User: How can a small helical protein grip a site that mixes oily, aromatic side chains with polar and charged ones, all of which must give up water to meet it? The target is a bacterial peptidyl-prolyl cis-trans isomerase, and I want to compare variants of a 64-residue minibinder.

Target sequence: MRSNHLFTQLLLILCSTFMVNTAFAAETKALIKTNLGDIMVELYPEQAPLSVANFINYVERDFYSGIIFHRVIPGFMAQTGGFNENLEKQISGKPVINEANNGLSNERGTLALARTNNPNSATSQFFINLKNNNFLNRSGSSPLQAGYAVFGRVVAGMDVVDKIAKQPTGKKKYYSDVPLTNIVIESITMLK

Starting binder: DEDKLLMLIFILDNALQEGDLDIEVNEEIAEKIKELGKKYPKLSKEVKEVLERFEDFKKFKGFI

Modelled complex:
């Protein structure tokens, strides 16, 4: 009877340690499923906590399902997160402050929040850099120098991003550089 | 330089997508795009298209 209590206590301690260790192994990743293939991204919650939280809020509300890549400029960037397949601007939420002072650079394969010339106007739209776009980095405090906030990077499926970049584009309605055949986000899901 | 022209085009186009009504600031950006666009004919298509969208936006909103 007494030896069984010691064995039981050791087993409970081992289970507790195992559960604590598994909780620290997760990375912050999302899977972007498109009609051209899948893109896996890693997010940077330590460097861009508000931008990452903003993105996750849209993901968890299923906001991005049916949203297109509406602006693609080969050799520059591919932009999404604002328009449905009919080029109708989707209603987004509160803007997020600009985190471009976080030390992350707009390098090829990074994700950054799109915005107007107001640095603190980003909502749902983001772009994937197709090359190193250092001119988009923060260089000062004026609106033109404020930079674009990097909040993640592509960790798998950069070949899918490059395929998106090669699609024919043209003018539709009042917009330029629109893929002539819609490139649709089918879903974005957070990975565990 | 060419990257600066790309940045100005990107800024103006994003403002037009969002319906940013600060016409005076957008006019200043558009004039800089015109000026720099003369020096970088490689981007002449992008320059023409964003400036046409800005003119269309102003007509649609009743500014011109």
């Amino acid at each position: 009877m007494r030896s069984n209590h010691l064995f039981t206590q050791l087993l409970l301690i081992l289970c507790s340690t195992f559960m604590v260790n598994t909780a620290f192994a997760a990375e912050t990743k999302a899977l972007i499923k498109t009609n051209l293939g899948d893109i896996m991204v890693e997010l940077y919650p330590e460097q861009a906590p508000l931008s990452v939280a903003n993105f996750i809020n849209y993901v968890e509300r299923d906001f991005y399902s049916g949203i297109i890549f509406h602006r693609v400029i080969p050799g520059f960037m591919a932009q999404t997160g604002g328009f449905n397949e009919n080029l109708e601007k989707q209603i987004s939420g509160k803007p997020v402050i600009n985190e471009a002072n976080n030390g992350l650079s707009n390098e090829r394969g990074t994700l950054a929040l799109a915005r107007t010339n107001n640095p603190n106007s980003a909502t749902s739209q983001f772009f994937i850099n197709l090359k190193n776009n250092n001119f988009l980095n923060r260089s000062g405090s004026s609106p033109l120098q404020a930079g674009y906030a990097v909040f993640g990077r592509v960790v798998a499926g950069m070949d899918v991003v490059d395929k998106i970049a090669k699609q024919p584009t043209g003018k539709k309605k009042y917009y330029s550089d629109v893929p002539l055949t819609n490139i649709v986000i089918e879903s974005i899901t957070m990975l565990k | 330089d060419e990257d600066k022209l790309l940045m100005l085009i990107f800024i103006l186009d994003n403002a037009l997508q969002e319906g940013d009504l600060d016409i005076e600031v957008n006019e200043e950006i558009a004039e800089k795009i015109k000026e720099l666009g003369k020096k970088y004919p490689k981007l002449s298509k992008e320059v023409k298209e964003v400036l046409e969208r800005f003119e269309d936006f102003k007509k649609f909103k009743g500014f011109i």

Model: The binder approaches that surface mainly through helices 1 and 3. Every structure and change in binding here is a prediction, not a measurement.

User: In helix 1, binder D3 forms a salt bridge with target K131 and rests against F135. Determine whether predicted binding rises after D3L.

Model: No, it falls sharply, and the model cannot place the binder reliably. Leucine gives up the negative charge, which probably matters more here than added hydrophobic surface.

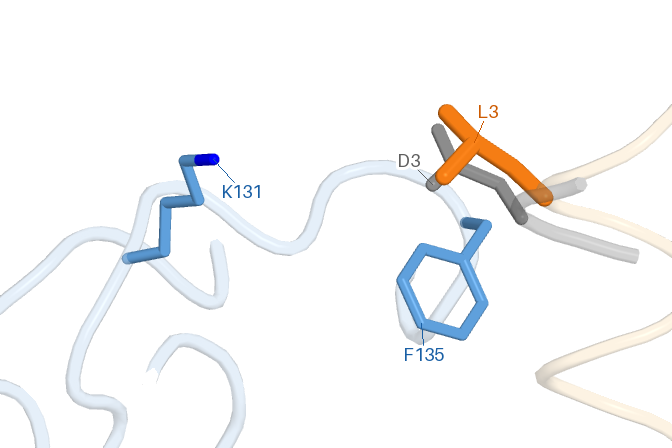
D3L near target K131 and F135, with the old side chain gray, the new one orange and target residues blue. Dashes in these pictures mark polar contacts in a single prediction; a bond that most other predictions lack is treated as absent in the text.

User: Does D3E, replacing that same aspartate, cost any predicted binding?

Model: No cost; it holds about level. E3 keeps both contacts, and binder F10 picks up target R71. The site seems to accept either length of acid. The starting design stays.

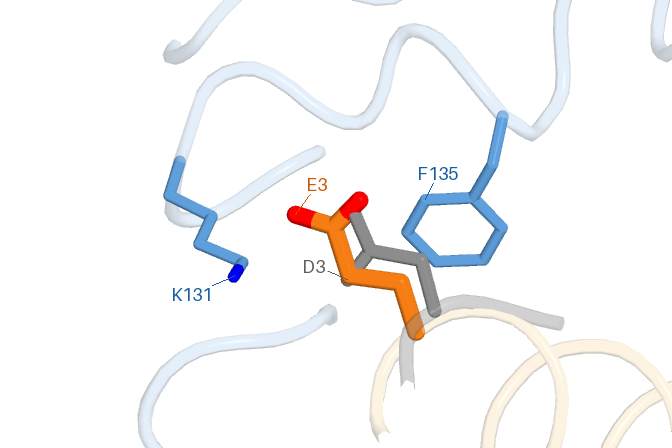
D3E beside target K131 and F135.

User: In helix 3, binder R53 lies against target Y174 and Y175. Is R53Y predicted to be a stronger binder or a weaker one?

Model: A much stronger one. Y53 meets the same tyrosines, and its ring probably fits them better than a flexible, charged arginine. Binder Q17 also gains a hydrogen bond to target Q125 and binder E52 a salt bridge to K171, while binder N26 loses its hydrogen bond to N117. R53Y carries forward.

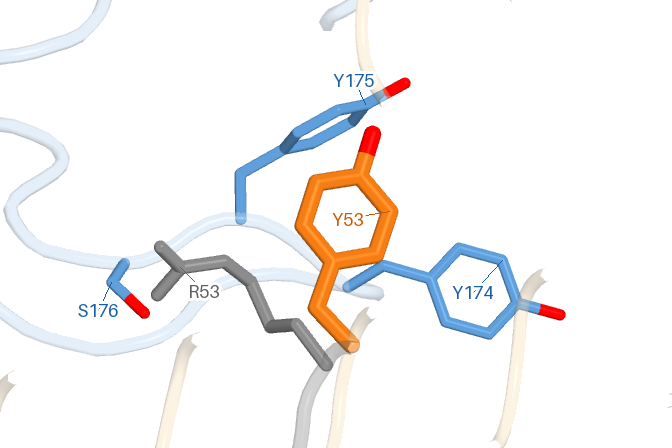
R53Y with target Y174, Y175 and S176.

User: Binder D3 now touches only target F135, and Y53 sits on the tyrosine pair. Is the binder worse after D3E and Y53W together than the best design so far?

Model: No, it is predicted to bind better. Both positions keep their partners. The broader tryptophan ring is a plausible cause, since D3E alone is neutral in the starting design, but neither mutation is isolated in this background. Both carry forward.

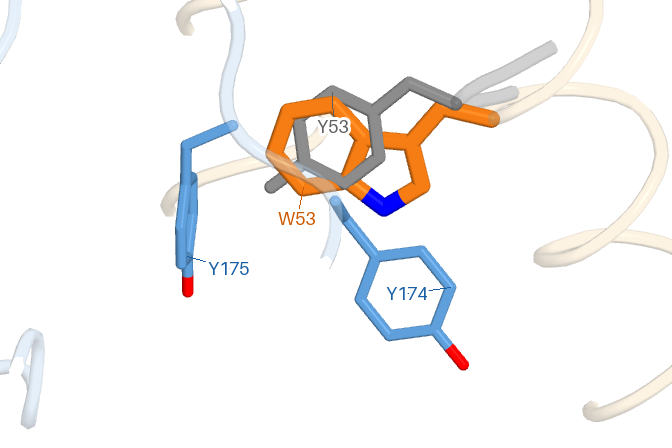
Y53W against target Y174 and Y175.

User: Binder L6 touches target F76, while E49 in helix 3 contacts target K171 and hydrogen-bonds to S176. Would L6E with E49R likely compromise the binder's hold?

Model: Yes, severely in the prediction, which yields no dependable bound arrangement. L6E puts a charge beside a phenylalanine, and E49R brings a positive group toward a lysine. Either or both could be responsible.

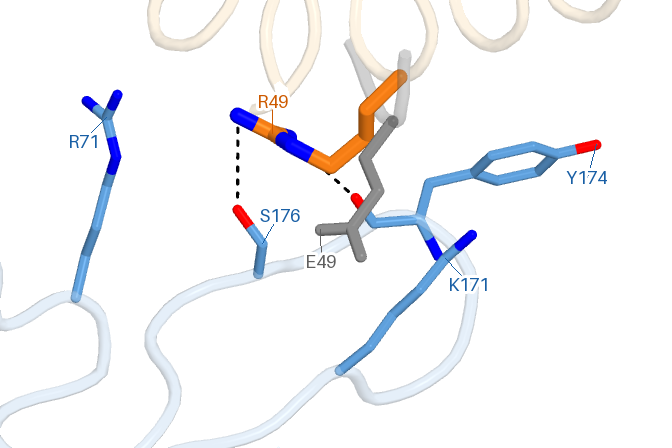
E49R among target R71, K171, Y174 and S176.

User: Binder N14, in helix 1, hydrogen-bonds to target Q79. Would ordering N14M give me a better binder?

Model: No, a worse one is expected. Methionine reaches target A114, R115 and Q125 but drops the hydrogen bond. The new packing apparently does not make up for that polar pairing.

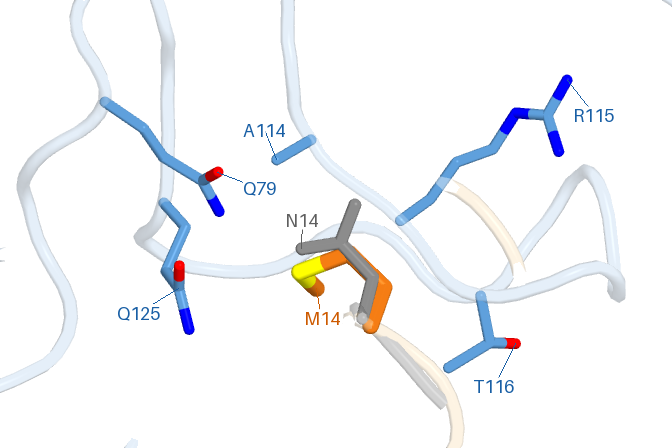
N14M with target Q79, A114, R115 and Q125.

User: Determine whether binding rises when that partner of target Q79 becomes an acid, in N14D.

Model: No, computed binding falls steeply. D14 keeps the Q79 bond and adds a salt bridge to target R71, so its contacts do not explain the loss. Stripping water from a charge may be costly here. Both substitutions suggest that a neutral amide suits the position, and N14 stays.

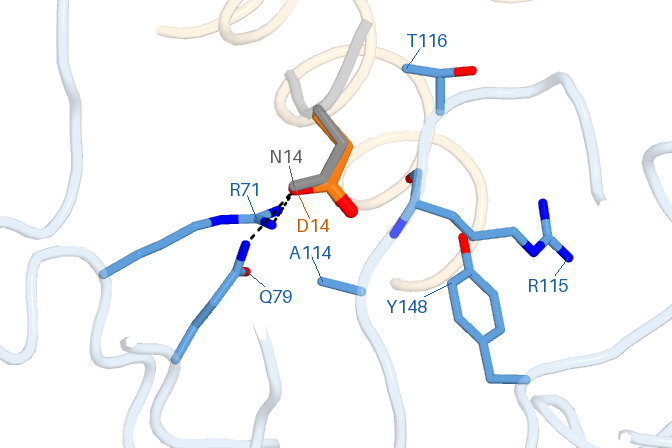
N14D near target R71, Q79 and R115.

User: Binder Q17, also in helix 1, hydrogen-bonds to target H70 and Q125 and leans on F83. Does Q17A cost us anything?

Model: Yes, a great deal of predicted binding. Alanine only grazes target F83, K89 and Y175. A methyl group cannot supply either hydrogen bond, which likely accounts for the drop.

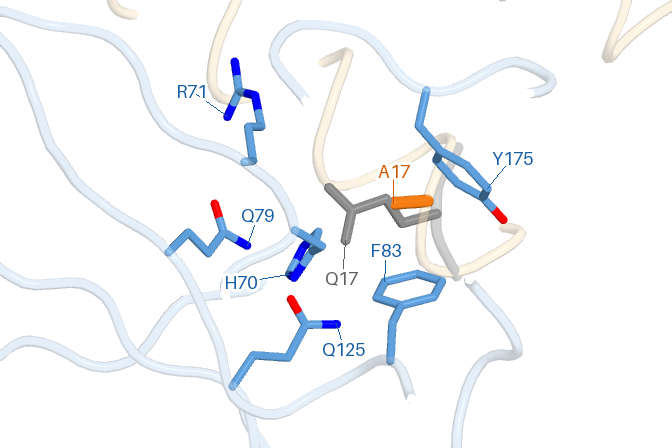
Q17A with target H70, F83, Q125 and Y175.

User: Binder I9, in helix 1, just brushes target R71. Which better describes I9D, stronger or weaker than the best design so far?

Model: Far weaker by prediction, with the binder's placement left uncertain. Losing so faint a contact hardly explains that. Aspartate favors helices less than isoleucine does and may disturb the binder's own packing.

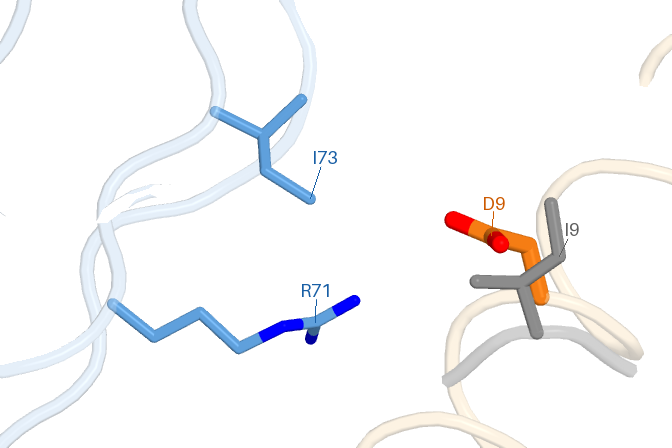
I9D near target R71 and I73.

User: Binder E46, in helix 3, sits close to target D177. Is the binder worse after E46K?

Model: No, it is modelled to bind better. K46 forms a salt bridge with D177, so the gain probably comes from turning repulsion between two acids into attraction. E46K joins the best design so far.

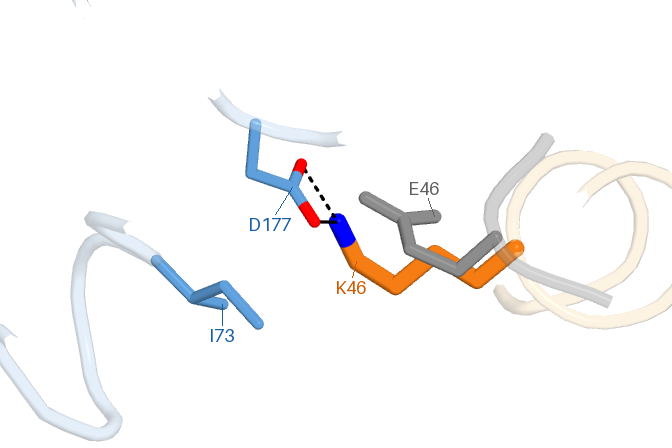
E46K with target I73 and D177.

User: Binder L6 still rests on target F76. Would L6F likely compromise the hold?

Model: Yes, the predicted hold is much weaker. F6 touches both F76 and F135 of the target, while binder E49 loses contact with target K171. These changes offer no clear explanation, though the bulkier ring might alter how the binder sits.

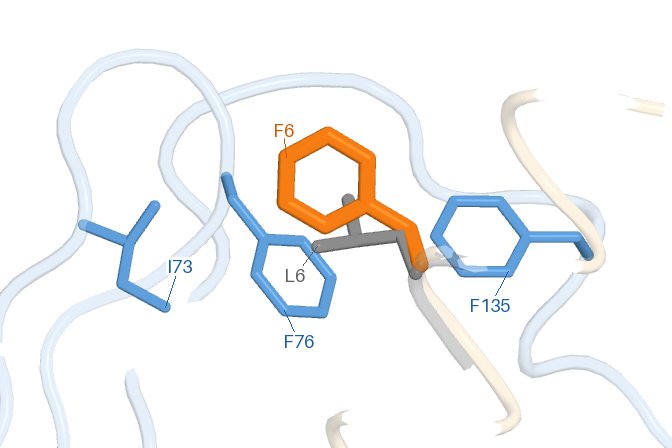
L6F among target I73, F76 and F135.

User: Binder E3 lies against target F135. Would ordering E3I improve on what I have?

Model: No, expect a far worse binder. I3 still touches F135, but binder M7 loses target L136. Leucine and isoleucine both fare badly here, which suggests a preference for an acid, perhaps because negative charge stabilizes the start of a helix.

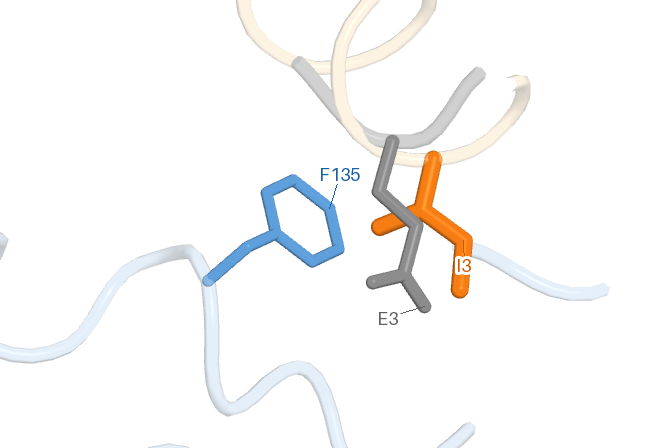
E3I beside target F135.

User: Binder I11, in helix 1, contacts target N117. Determine whether binding rises after I11M.

Model: No, predicted binding stays flat. Methionine meets target L144 instead, and binder N26 regains its hydrogen bond to N117. The exchange appears roughly even, and I11 stays.

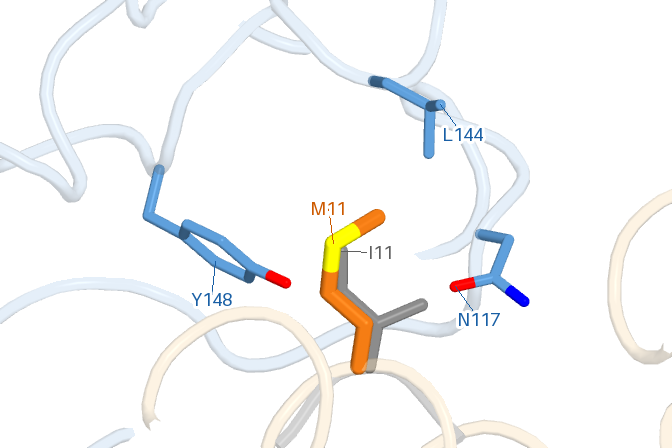
I11M with target N117, L144 and Y148.

User: Binder E49 lies along target K171 and hydrogen-bonds to S176. Does E49M cost any binding?

Model: Yes, binding is lost in the prediction. Methionine touches both residues but lacks the hydrogen bond. A carboxylate probably suits a serine hydroxyl and a nearby lysine better than a nonpolar chain does.

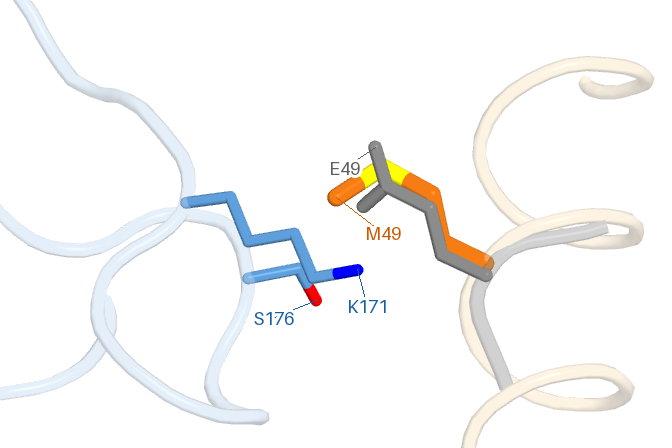
E49M beside target K171 and S176.

User: Binder D13, in helix 1, sits against target R71 in a salt bridge. Is D13W a stronger binder or a weaker one?

Model: A weaker one, as modelled. Tryptophan contacts target H70, R71 and Y175 and hydrogen-bonds to S176. However, the salt bridge goes, and binder E49 loses both K171 and S176. The large ring seems to displace more useful interactions than it adds.

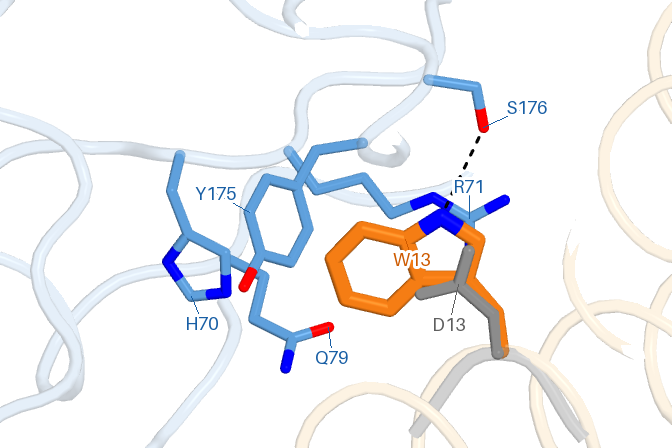
D13W among target H70, R71, Y175 and S176.

User: Returning to binder Q17 and its target partners H70, Q125 and F83, is the binder worse after Q17N?

Model: Yes, it is predicted to bind worse. N17 loses those partners and touches target Y175, which binder W53 no longer contacts. Asparagine keeps the amide but is one carbon shorter, so reach appears to matter along with polarity.

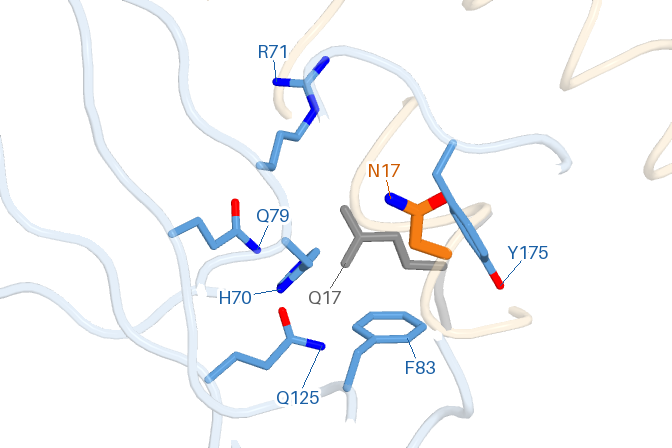
Q17N with target H70, F83, Q125 and Y175.

User: In helix 1, binder F10 nestles among target F76, M77, F127 and Y148, while binder I9 skims R71. Would I9L with F10L likely compromise the hold?

Model: Yes, the computed hold weakens greatly. L10 retains only Y148, and L9 has no consistent target contact. New contacts from binder L6 to target F135 and binder N14 to R115 do not compensate. An underfilled hydrophobic pocket is a plausible cause, though the effects of the two mutations cannot be separated.

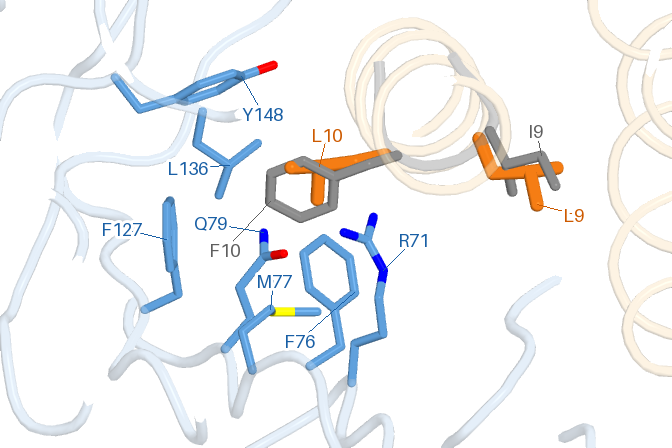
F10L and I9L near target R71, F76, M77, F127 and Y148.

User: Which design ranks highest overall?

Model: The one carrying D3E, E46K and R53W relative to the start. It is predicted to bind far better than the starting binder, with a confidently modelled interface.

Its sequence: DEEKLLMLIFILDNALQEGDLDIEVNEEIAEKIKELGKKYPKLSKKVKEVLEWFEDFKKFKGFI

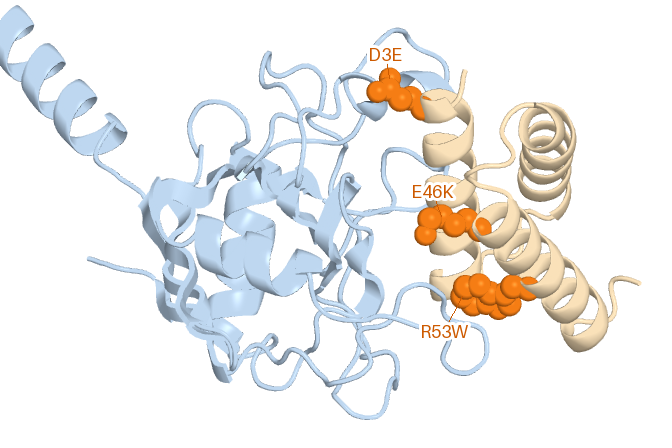
The whole final complex, with the target pale blue, the binder pale orange and side chains that differ from the start as orange spheres.

User: What does this target want from a binder?

Model: Along helix 1, the predictions favor a fitted hydrophobic patch followed by specific polar groups. Binder F10 occupies the pocket of target F76, M77, F127 and Y148, with binder L6 and M7 alongside. An acid at binder position 13 pairs with target R71, a neutral amide at 14 meets Q79, and glutamine at 17 reaches H70 and Q125. Position 3 takes either acid, and position 11 accepts isoleucine or methionine.

Along helix 3, they favor an aromatic ring at binder position 53 against target Y174 and Y175, a positive charge at 46 opposite D177, and glutamate at 49 beside K171 and S176.

They disfavor hydrophobic replacements at binder positions 3, 13, 14 and 49, aspartate at 9 or 14, phenylalanine at 6 and shorter side chains at 17. Shrinking F10 also looks risky, though that evidence comes from a paired mutation. Touching more of this target does not reliably improve predicted binding; the predictions favor side chains whose charge, length and shape match their neighbors.